# A nanobody against a DUF2185 domain, side chain by side chain

The target is a DUF2185 domain-containing protein from Bacillota.

Target sequence: MNHTTVITTKNIVNGEKDILLVSHDEDDGMWEFLEGDVVKEEEAMIISLYEMVNIDPTVNQIADLPLGWIAYRDSKLDAWTKRKNE

Starting nanobody, numbered sequentially along the chain: EVQLQESGGGLVQAGGSLRLSCAASGRIKSDYNMGWFRQAPGKEREFVAEIQLIFEKTYYADSVKGRFTISRDNAKNTVYLQMNSLKPEDTAVYYCAARSLLRFDRSYWGQGTQVTVSS

Here is the predicted structure of the unmutated complex.
């Protein structure tokens, strides 16, 4: 649990962009945290879940997101919409 | 496995228009982008346009901005590329692609449709 890693972007980690889309990947169980913008391959980062929660504690609100589901919002101030990733 | 099928390519005179369609055989996951890439003979494949499926934001290569428009019909699992003011340099095979936002190895590609712009 404490060594759980997640995929995100440099812009999220450095605080330039907010997390607007989260995916709990059904294929490998990975968590993906995205800004809802185009992501270049060199911008992708792997960090610990602990670091992700420190960057934006609102991700705790979707800790129960099932495998194969996504959560998204229009802004950091909006509530999460959860649904199956289909 | 989802398959992508392009249509709408052809021969057109410079200044003309074409509309490309890309139909997916099944639903593409919402954390993917769909879009268009093109490849002219002897050149590397290049990005043309992309639409995010979840937020519907659109992105264009500088060379096509203001001339090309990407759009989506979610009900038909179809993405369109409206190409206006076509130039001979737009001549290429156009490929539809669906690509994961963060899993760069996860992608689907169509077989391509030829667009030829004569002067």
């Amino acid at each position: 649990m404490n060594h759980t890693t997640v995929i995100t972007t440099k812009n999220i980690v450095n605080g330039e962009k907010d997390i607007l889309l989260v995916s709990h990947d059904e294929d490998d169980g990975m968590w993906e945290f995205l800004e809802g913008d185009v992501v270049k391959e060199e911008e992708a980062m792997i960090i610990s879940l602990y670091e992700m929660v420190n960057i934006d504690p609102t991700v705790n609100q979707i800790a129960d997101l099932p495998l194969g589901w996504i959560a998204y919002r229009d802004s950091k101030l909006d509530a999460w919409t959860k649904r199956k990733n289909e | 496995e989802v398959q992508l099928q392009e249509s709408g390519g052809g021969l057109v005179q410079a200044g003309g228009s074409l509309r490309l369609s890309c139909a997916a055989s099944g639903r593409i996951k919402s954390d993917y982008n769909m879009g268009w890439f093109r490849q002219a003979p002897g050149k590397e494949r290049e990005f043309v346009a992309e639409i995010q499926l979840i937020f519907e934001k659109t992105y264009y290569a500088d060379s096509v901005k203001g001339r090309f428009t990407i759009s989506r019909d979610n009900a038909k699992n179809t993405v369109y590329l409206q190409m206006n003011s076509l130039k001979p340099e737009d001549t290429a095979v156009y490929y539809c692609a669906a690509r994961s936002l963060l899993r760069f190895d996860r992608s689907y590609w169509g077989q391509g449709t030829q667009v030829t712009v004569s002067s």

Nothing here was measured: every structure and every effect on binding is a computed prediction.

## CDR3 and the acidic loop

The first mutant is Q52N/R106Y. The binder's Gln52 hydrogen-bonds to the backbone of target Gly36, while Arg106 forms salt bridges with target Asp25, Asp27 and Asp28. Predicted affinity worsens sharply. Asn52 keeps its hydrogen bond, but Tyr106 finds no lasting partner, so the lost positive charge is the likelier culprit.

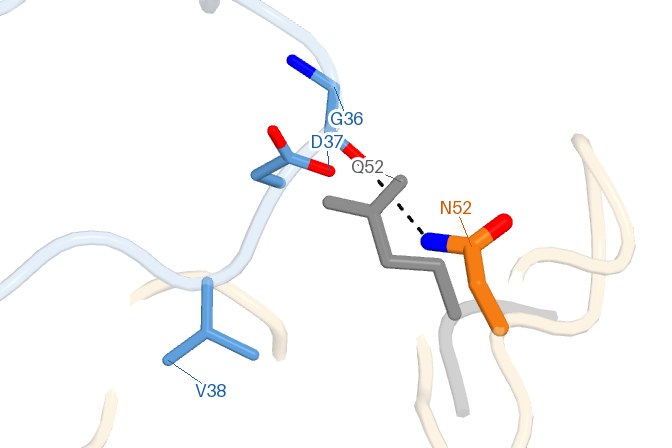
Q52N near target Gly36, Asp37 and Val38, with the old side chain gray, the new one orange and target residues blue. Each close-up shows one of several predicted models, with close polar atoms joined by dashes; only those that persist from model to model count as bonds in the text.

Next is F104R, replacing a ring that lies against target Val39, Lys40 and Glu41. What it does, in the prediction, is reduce binding. Arg104 pairs with Glu41 but leaves the other two, and an exposed salt bridge may be poor compensation.

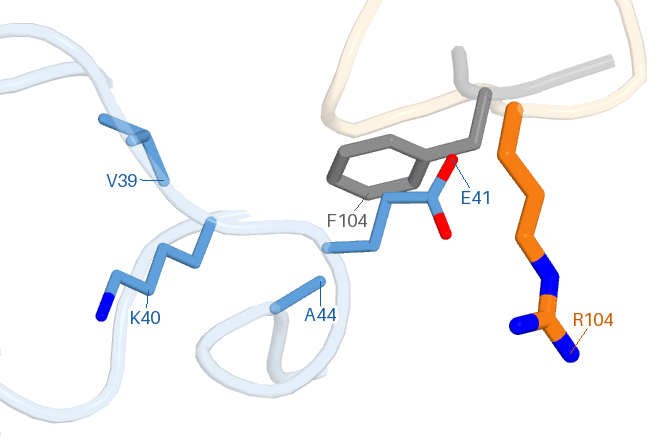
F104R beside target Val39, Lys40 and Glu41.

L102Y changes a leucine nestled among target Ile7, Glu32, Leu34 and Val39. This mutant is predicted to perform worse than the best design so far, still the starting nanobody. Tyr102 gains a hydrogen bond to target Asp25 but loses Ile7, suggesting that this largely greasy spot suits a compact aliphatic side chain.

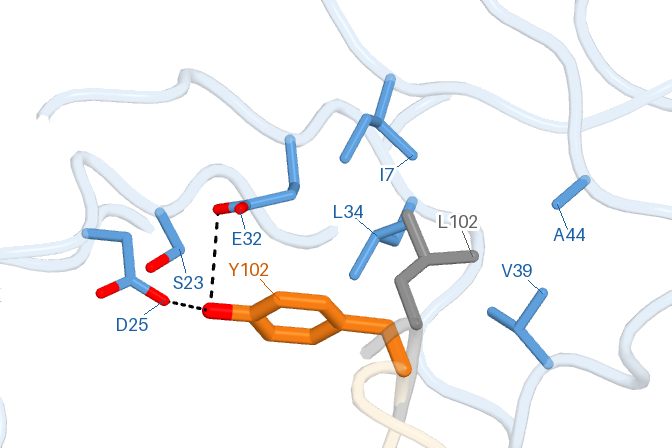
L102Y among target Ile7, Asp25, Glu32, Leu34 and Val39.

## The hydrophobic surface around Leu21 and Leu34

F55Y/L102Y repeats that change and also alters Phe55, which touches target Leu20, Leu21, Gly36 and Tyr72. My read of the prediction: probably a large loss in affinity. Tyr55 hydrogen-bonds to the Leu20 backbone but loses Leu21, while Tyr102 bonds to target Ser23 and Asp25 and leaves Ile7 and Val39. Since L102Y alone costs less, the extra hydroxyl at 55 seems to add to the damage.

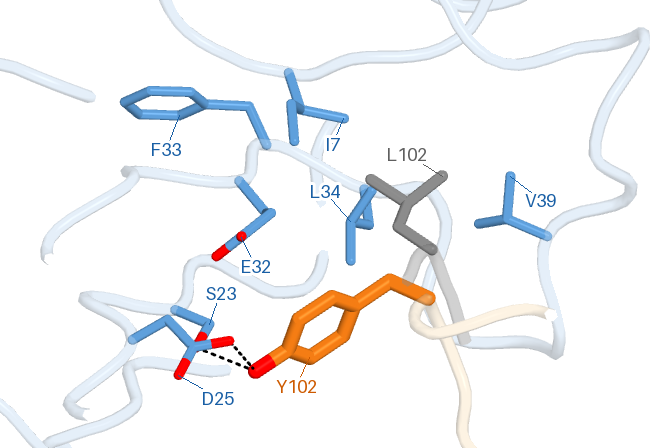
L102Y in the double mutant, near target Ser23, Asp25, Glu32 and Leu34.

In I54L/L101F, the original Ile54 rests on target Leu21 and Tyr72, and Leu101 on target Leu34. The model suggests that the pair hinders recognition. Leu54 shifts to target Ile70 and Arg83, and Phe101 moves to Leu21. Both remain hydrophobic, so shape may be the problem.

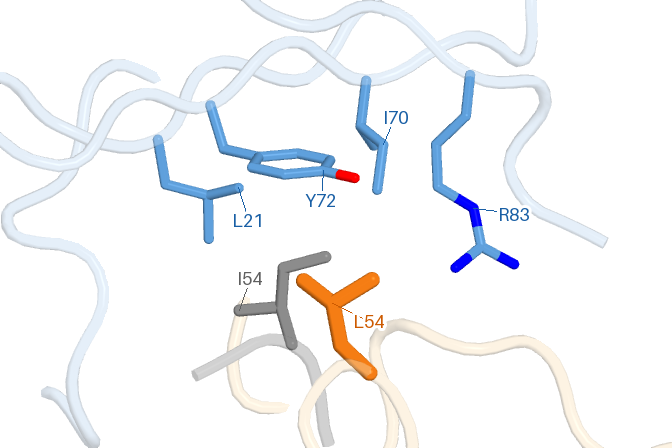
I54L with target Leu21, Ile70, Tyr72 and Arg83.

L101R/D105S changes Leu101, the neighbor of target Leu34, along with Asp105, which has no regular partner. Predicted affinity drops steeply. The model cannot place this binder reliably, so there are no contacts to interpret, though a charge beside Leu34 could be unwelcome.

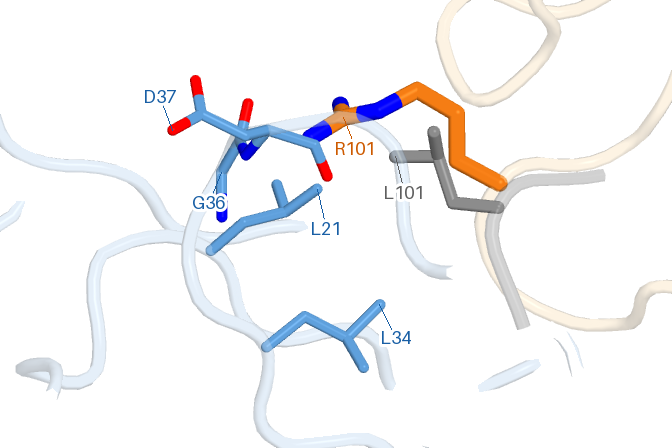
L101R near target Leu21, Leu34, Gly36 and Asp37.

## Along CDR3, from Glu41 to Glu32

F104P revisits the ring lying against target Val39, Lys40 and Glu41. Its predicted effect is to boost binding, and it becomes the best design so far. Pro104 only grazes Glu41, so contacts do not explain the gain. Proline restricts the backbone and may hold the loop in a useful shape.

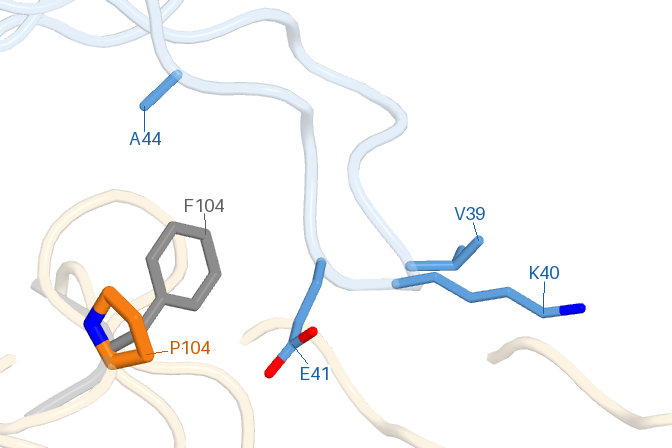
F104P beside target Val39, Lys40 and Glu41.

On that background, L101P replaces a leucine now touching target Val38. The mutant is predicted to perform on par with the best design so far and is not kept. Pro101 settles against target Leu34, while CDR2 gains some contacts and loses others, apparently an even trade.

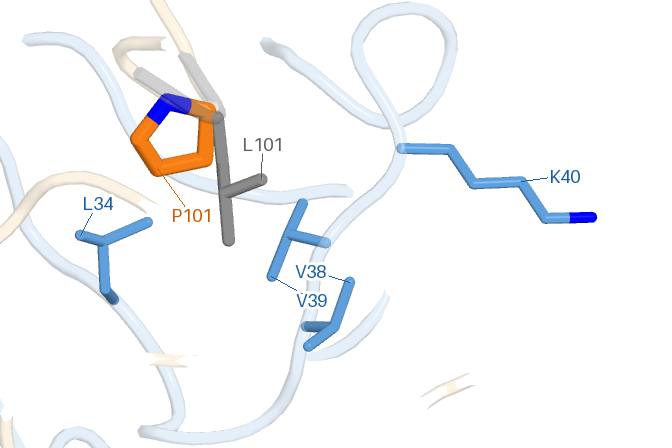
L101P near target Leu34, Val38 and Val39.

S100K/S107N changes two serines, neither in sustained contact with the target. I read the prediction as a probable gain in affinity, and both changes carry forward. Lys100 forms salt bridges with target Asp25 and Glu32, and the binder's Arg103 recovers a bridge to Asp25 lost with F104P. Asn107 stays unengaged, making the added charge the more plausible cause, although neither change is tested alone.

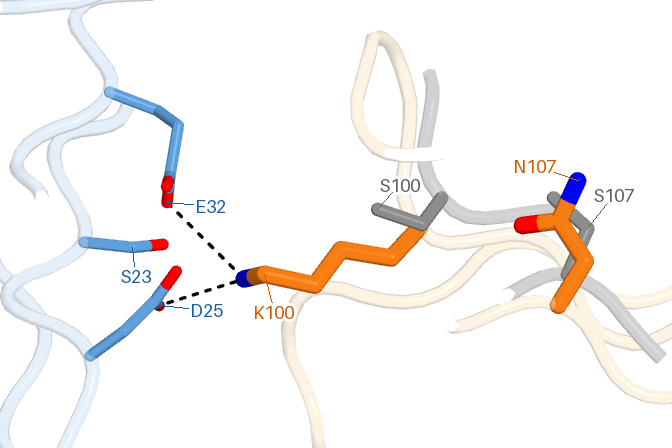
S100K/S107N with target Ser23, Asp25 and Glu32.

N33A/L101P pairs a change at Asn33, which has no steady target contact, with another at Leu101, now just brushing target Leu34, Asp37, Val38 and Val39. The model suggests enhanced recognition, making this the best design so far. Pro101 sits on Leu34, and the binder's Arg99 and Leu102 engage target Glu41, through a salt bridge and a backbone hydrogen bond respectively. Ala33 has no partner. Because L101P was neutral earlier, the gain could come from Ala33, the new background or the combination.

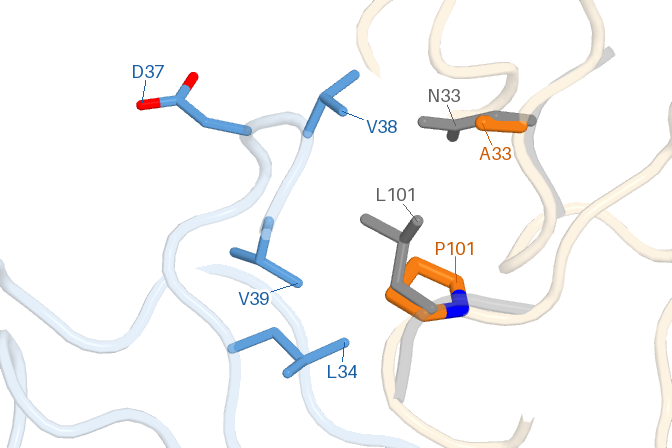
N33A/L101P with target Leu34, Asp37, Val38 and Val39.

## The Tyr72 face and the acidic cluster

I54V/F55H alters two CDR2 residues: Ile54 touches target Leu21, Ile70 and Tyr72, and Phe55 covers Leu20, Leu21, Gly36 and Tyr72. Predicted affinity is about maintained, and the changes are not kept. Val54 retains Leu21 and Tyr72, while His55 only skims Gly36. The contacts do not explain why losing so much packing costs so little.

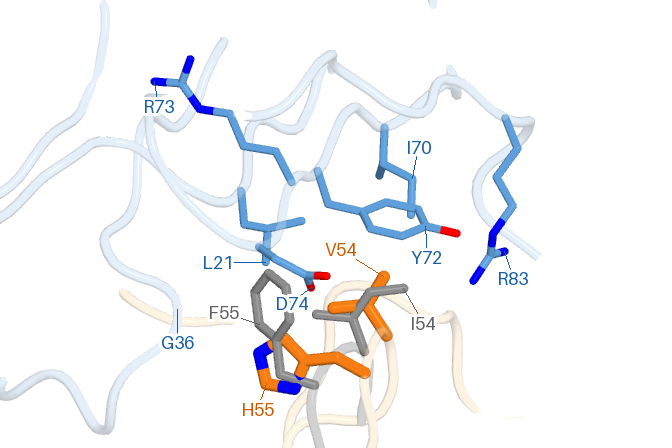
I54V/F55H near target Leu21, Gly36, Ile70 and Tyr72.

R103K swaps an arginine that bridges target Asp25, Asp28 and Glu32 and leans on Met30. What this does is reduce predicted binding. Lys103 keeps both aspartates but loses Met30 and the salt bridge to Glu32. Arginine's broad guanidinium group can probably span more acids than lysine's single amine.

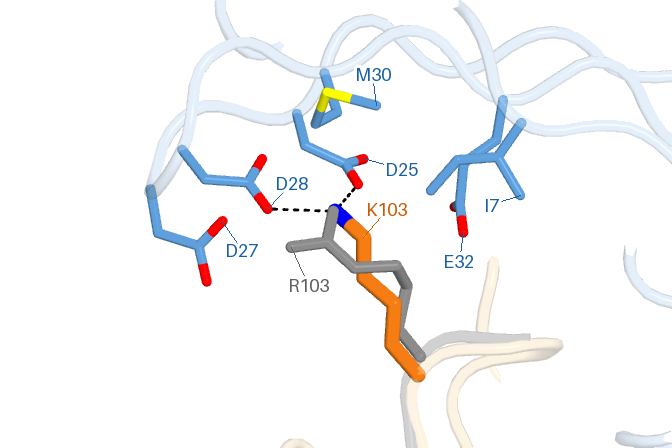
R103K among target Asp25, Asp28, Met30 and Glu32.

I54M/Y59F changes Ile54, on target Leu21, Ile70 and Tyr72, and Tyr59, which lies on target Asp37 and Val38 and hydrogen-bonds to the former. The mutant is predicted to perform far worse than the best design so far. Met54 loses Leu21, as leucine did, and Phe59 keeps its packing but lacks the hydroxyl for the bond. Either loss could matter.

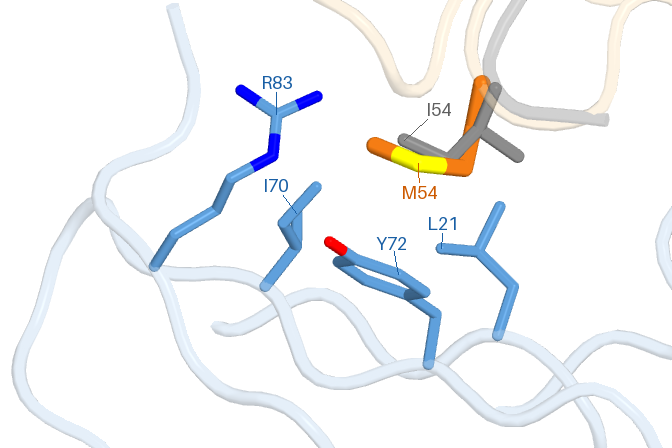
I54M with target Leu21, Ile70 and Tyr72.

## CDR1, the target's tail and the surrounding charges

In S30R/R106S, the original Ser30 hydrogen-bonds to target Arg83 and, through a backbone bond, to Asn85, while Arg106 pairs with target Asp27 and Asp28. My read of the model: probably a major loss in affinity. Arg30 keeps the Asn85 bond and reaches target Ile70, but puts a positive charge beside Arg83. Ser106 drops both salt bridges, so each change looks electrostatically costly.

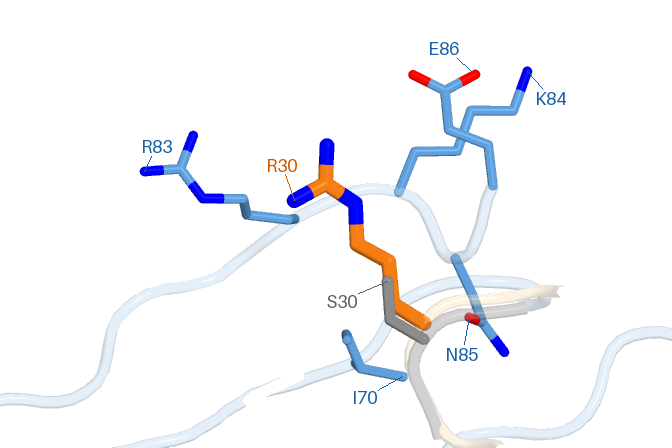
S30R near target Ile70, Arg83 and Asn85.

F55D/R103F replaces Phe55, on target Leu20, Leu21, Gly36 and Tyr72, and Arg103, which bridges target Asp25, Asp28 and Glu32. The model suggests that this hinders recognition. Asp55 keeps only Tyr72, and Phe103 touches target Ile7 and Glu32 with no charge to offer. Given the lysine result, losing Arg103 probably contributes.

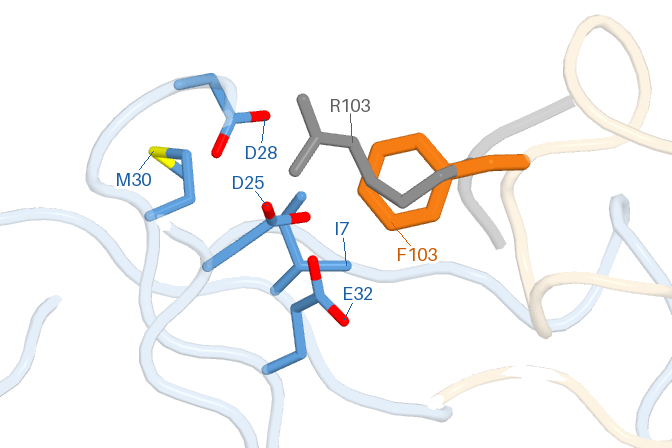
R103F among target Ile7, Asp25, Asp28 and Glu32.

R27M/R106I changes two arginines: Arg27 rests against target Glu86, and Arg106 pairs with target Asp27 and Asp28. Predicted affinity worsens greatly. Neither new side chain holds on to the target. Tyrosine, serine and isoleucine at 106 all accompany large losses, which implicates the missing arginine, though always alongside another change.

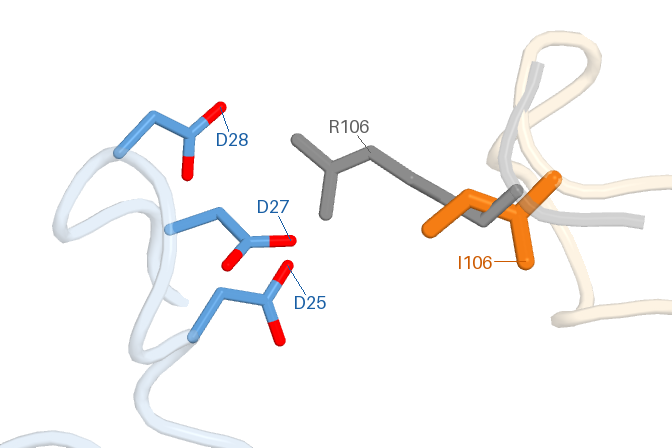
R106I beside target Asp25, Asp27 and Asp28.

S30Q/D31Y alters Ser30, bonded to target Arg83 and Asn85, and Asp31, which hydrogen-bonds to target Ser23 and Asn85 and touches Ile70 while sitting near the like charges of Asp25 and Glu32. The predicted effect is to cut binding heavily. Gln30 makes only glancing contact with target Glu26 and Asn85, and Tyr31 makes none that lasts. The short residues' hydrogen bonds seem to outweigh any relief from repulsion.

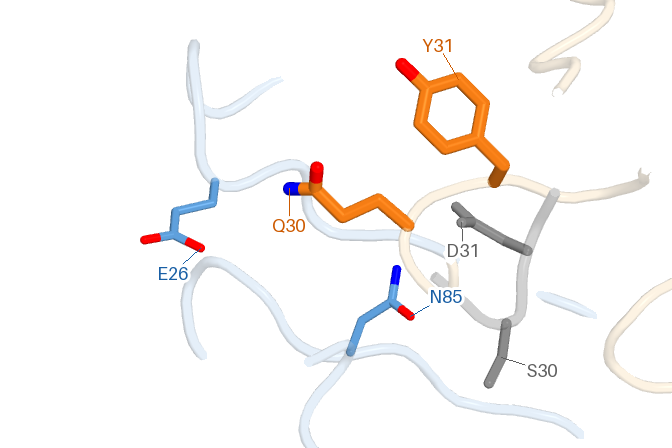
S30Q/D31Y near target Glu26 and Asn85, with the old binder laid onto the new pose.

## What this target wants

The best design overall carries N33A/S100K/L101P/F104P/S107N. It is predicted to bind far better than the starting nanobody, with a confidently modelled interface.

Final sequence: EVQLQESGGGLVQAGGSLRLSCAASGRIKSDYAMGWFRQAPGKEREFVAEIQLIFEKTYYADSVKGRFTISRDNAKNTVYLQMNSLKPEDTAVYYCAARKPLRPDRNYWGQGTQVTVSS

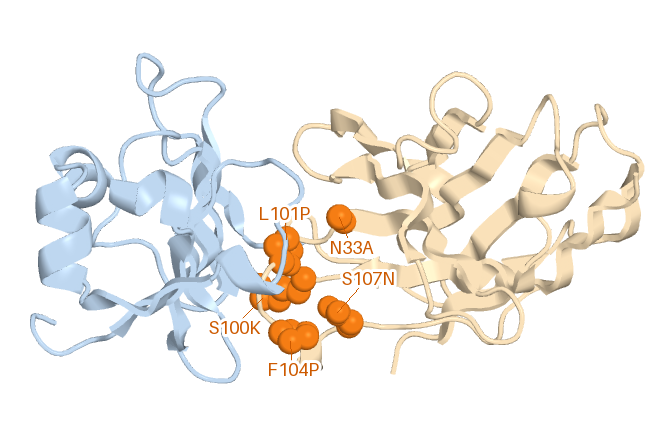
The final complex, with the target pale blue, the binder pale orange and changed side chains as orange spheres.

Above all, the predictions favor positive charge in CDR3 facing target Asp25, Asp27, Asp28 and Glu32. Lysine at 100 and arginines at 103 and 106 supply it, while Arg99 pairs with target Glu41. Between them, the model prefers leucine to tyrosine at 102, against target Ile7, Leu34 and Val39. Proline is favored at 104 and fits at 101.

In CDR2, the predictions favor a beta-branched residue at 54 that keeps target Leu21 and Tyr72. Phenylalanine suits 55, although histidine is tolerated alongside Val54, and Tyr59's hydroxyl may be worth keeping for target Asp37. In CDR1, they favor short hydrogen-bonding side chains at 30 and 31.

The changes to avoid, on these predictions, are removing Arg103 or Arg106, enlarging the CDR1 pair, and trading hydrophobic fit for a new polar contact. Many of these preferences come from paired changes, so those at 102, 103 and 104, each tested alone, are the best supported.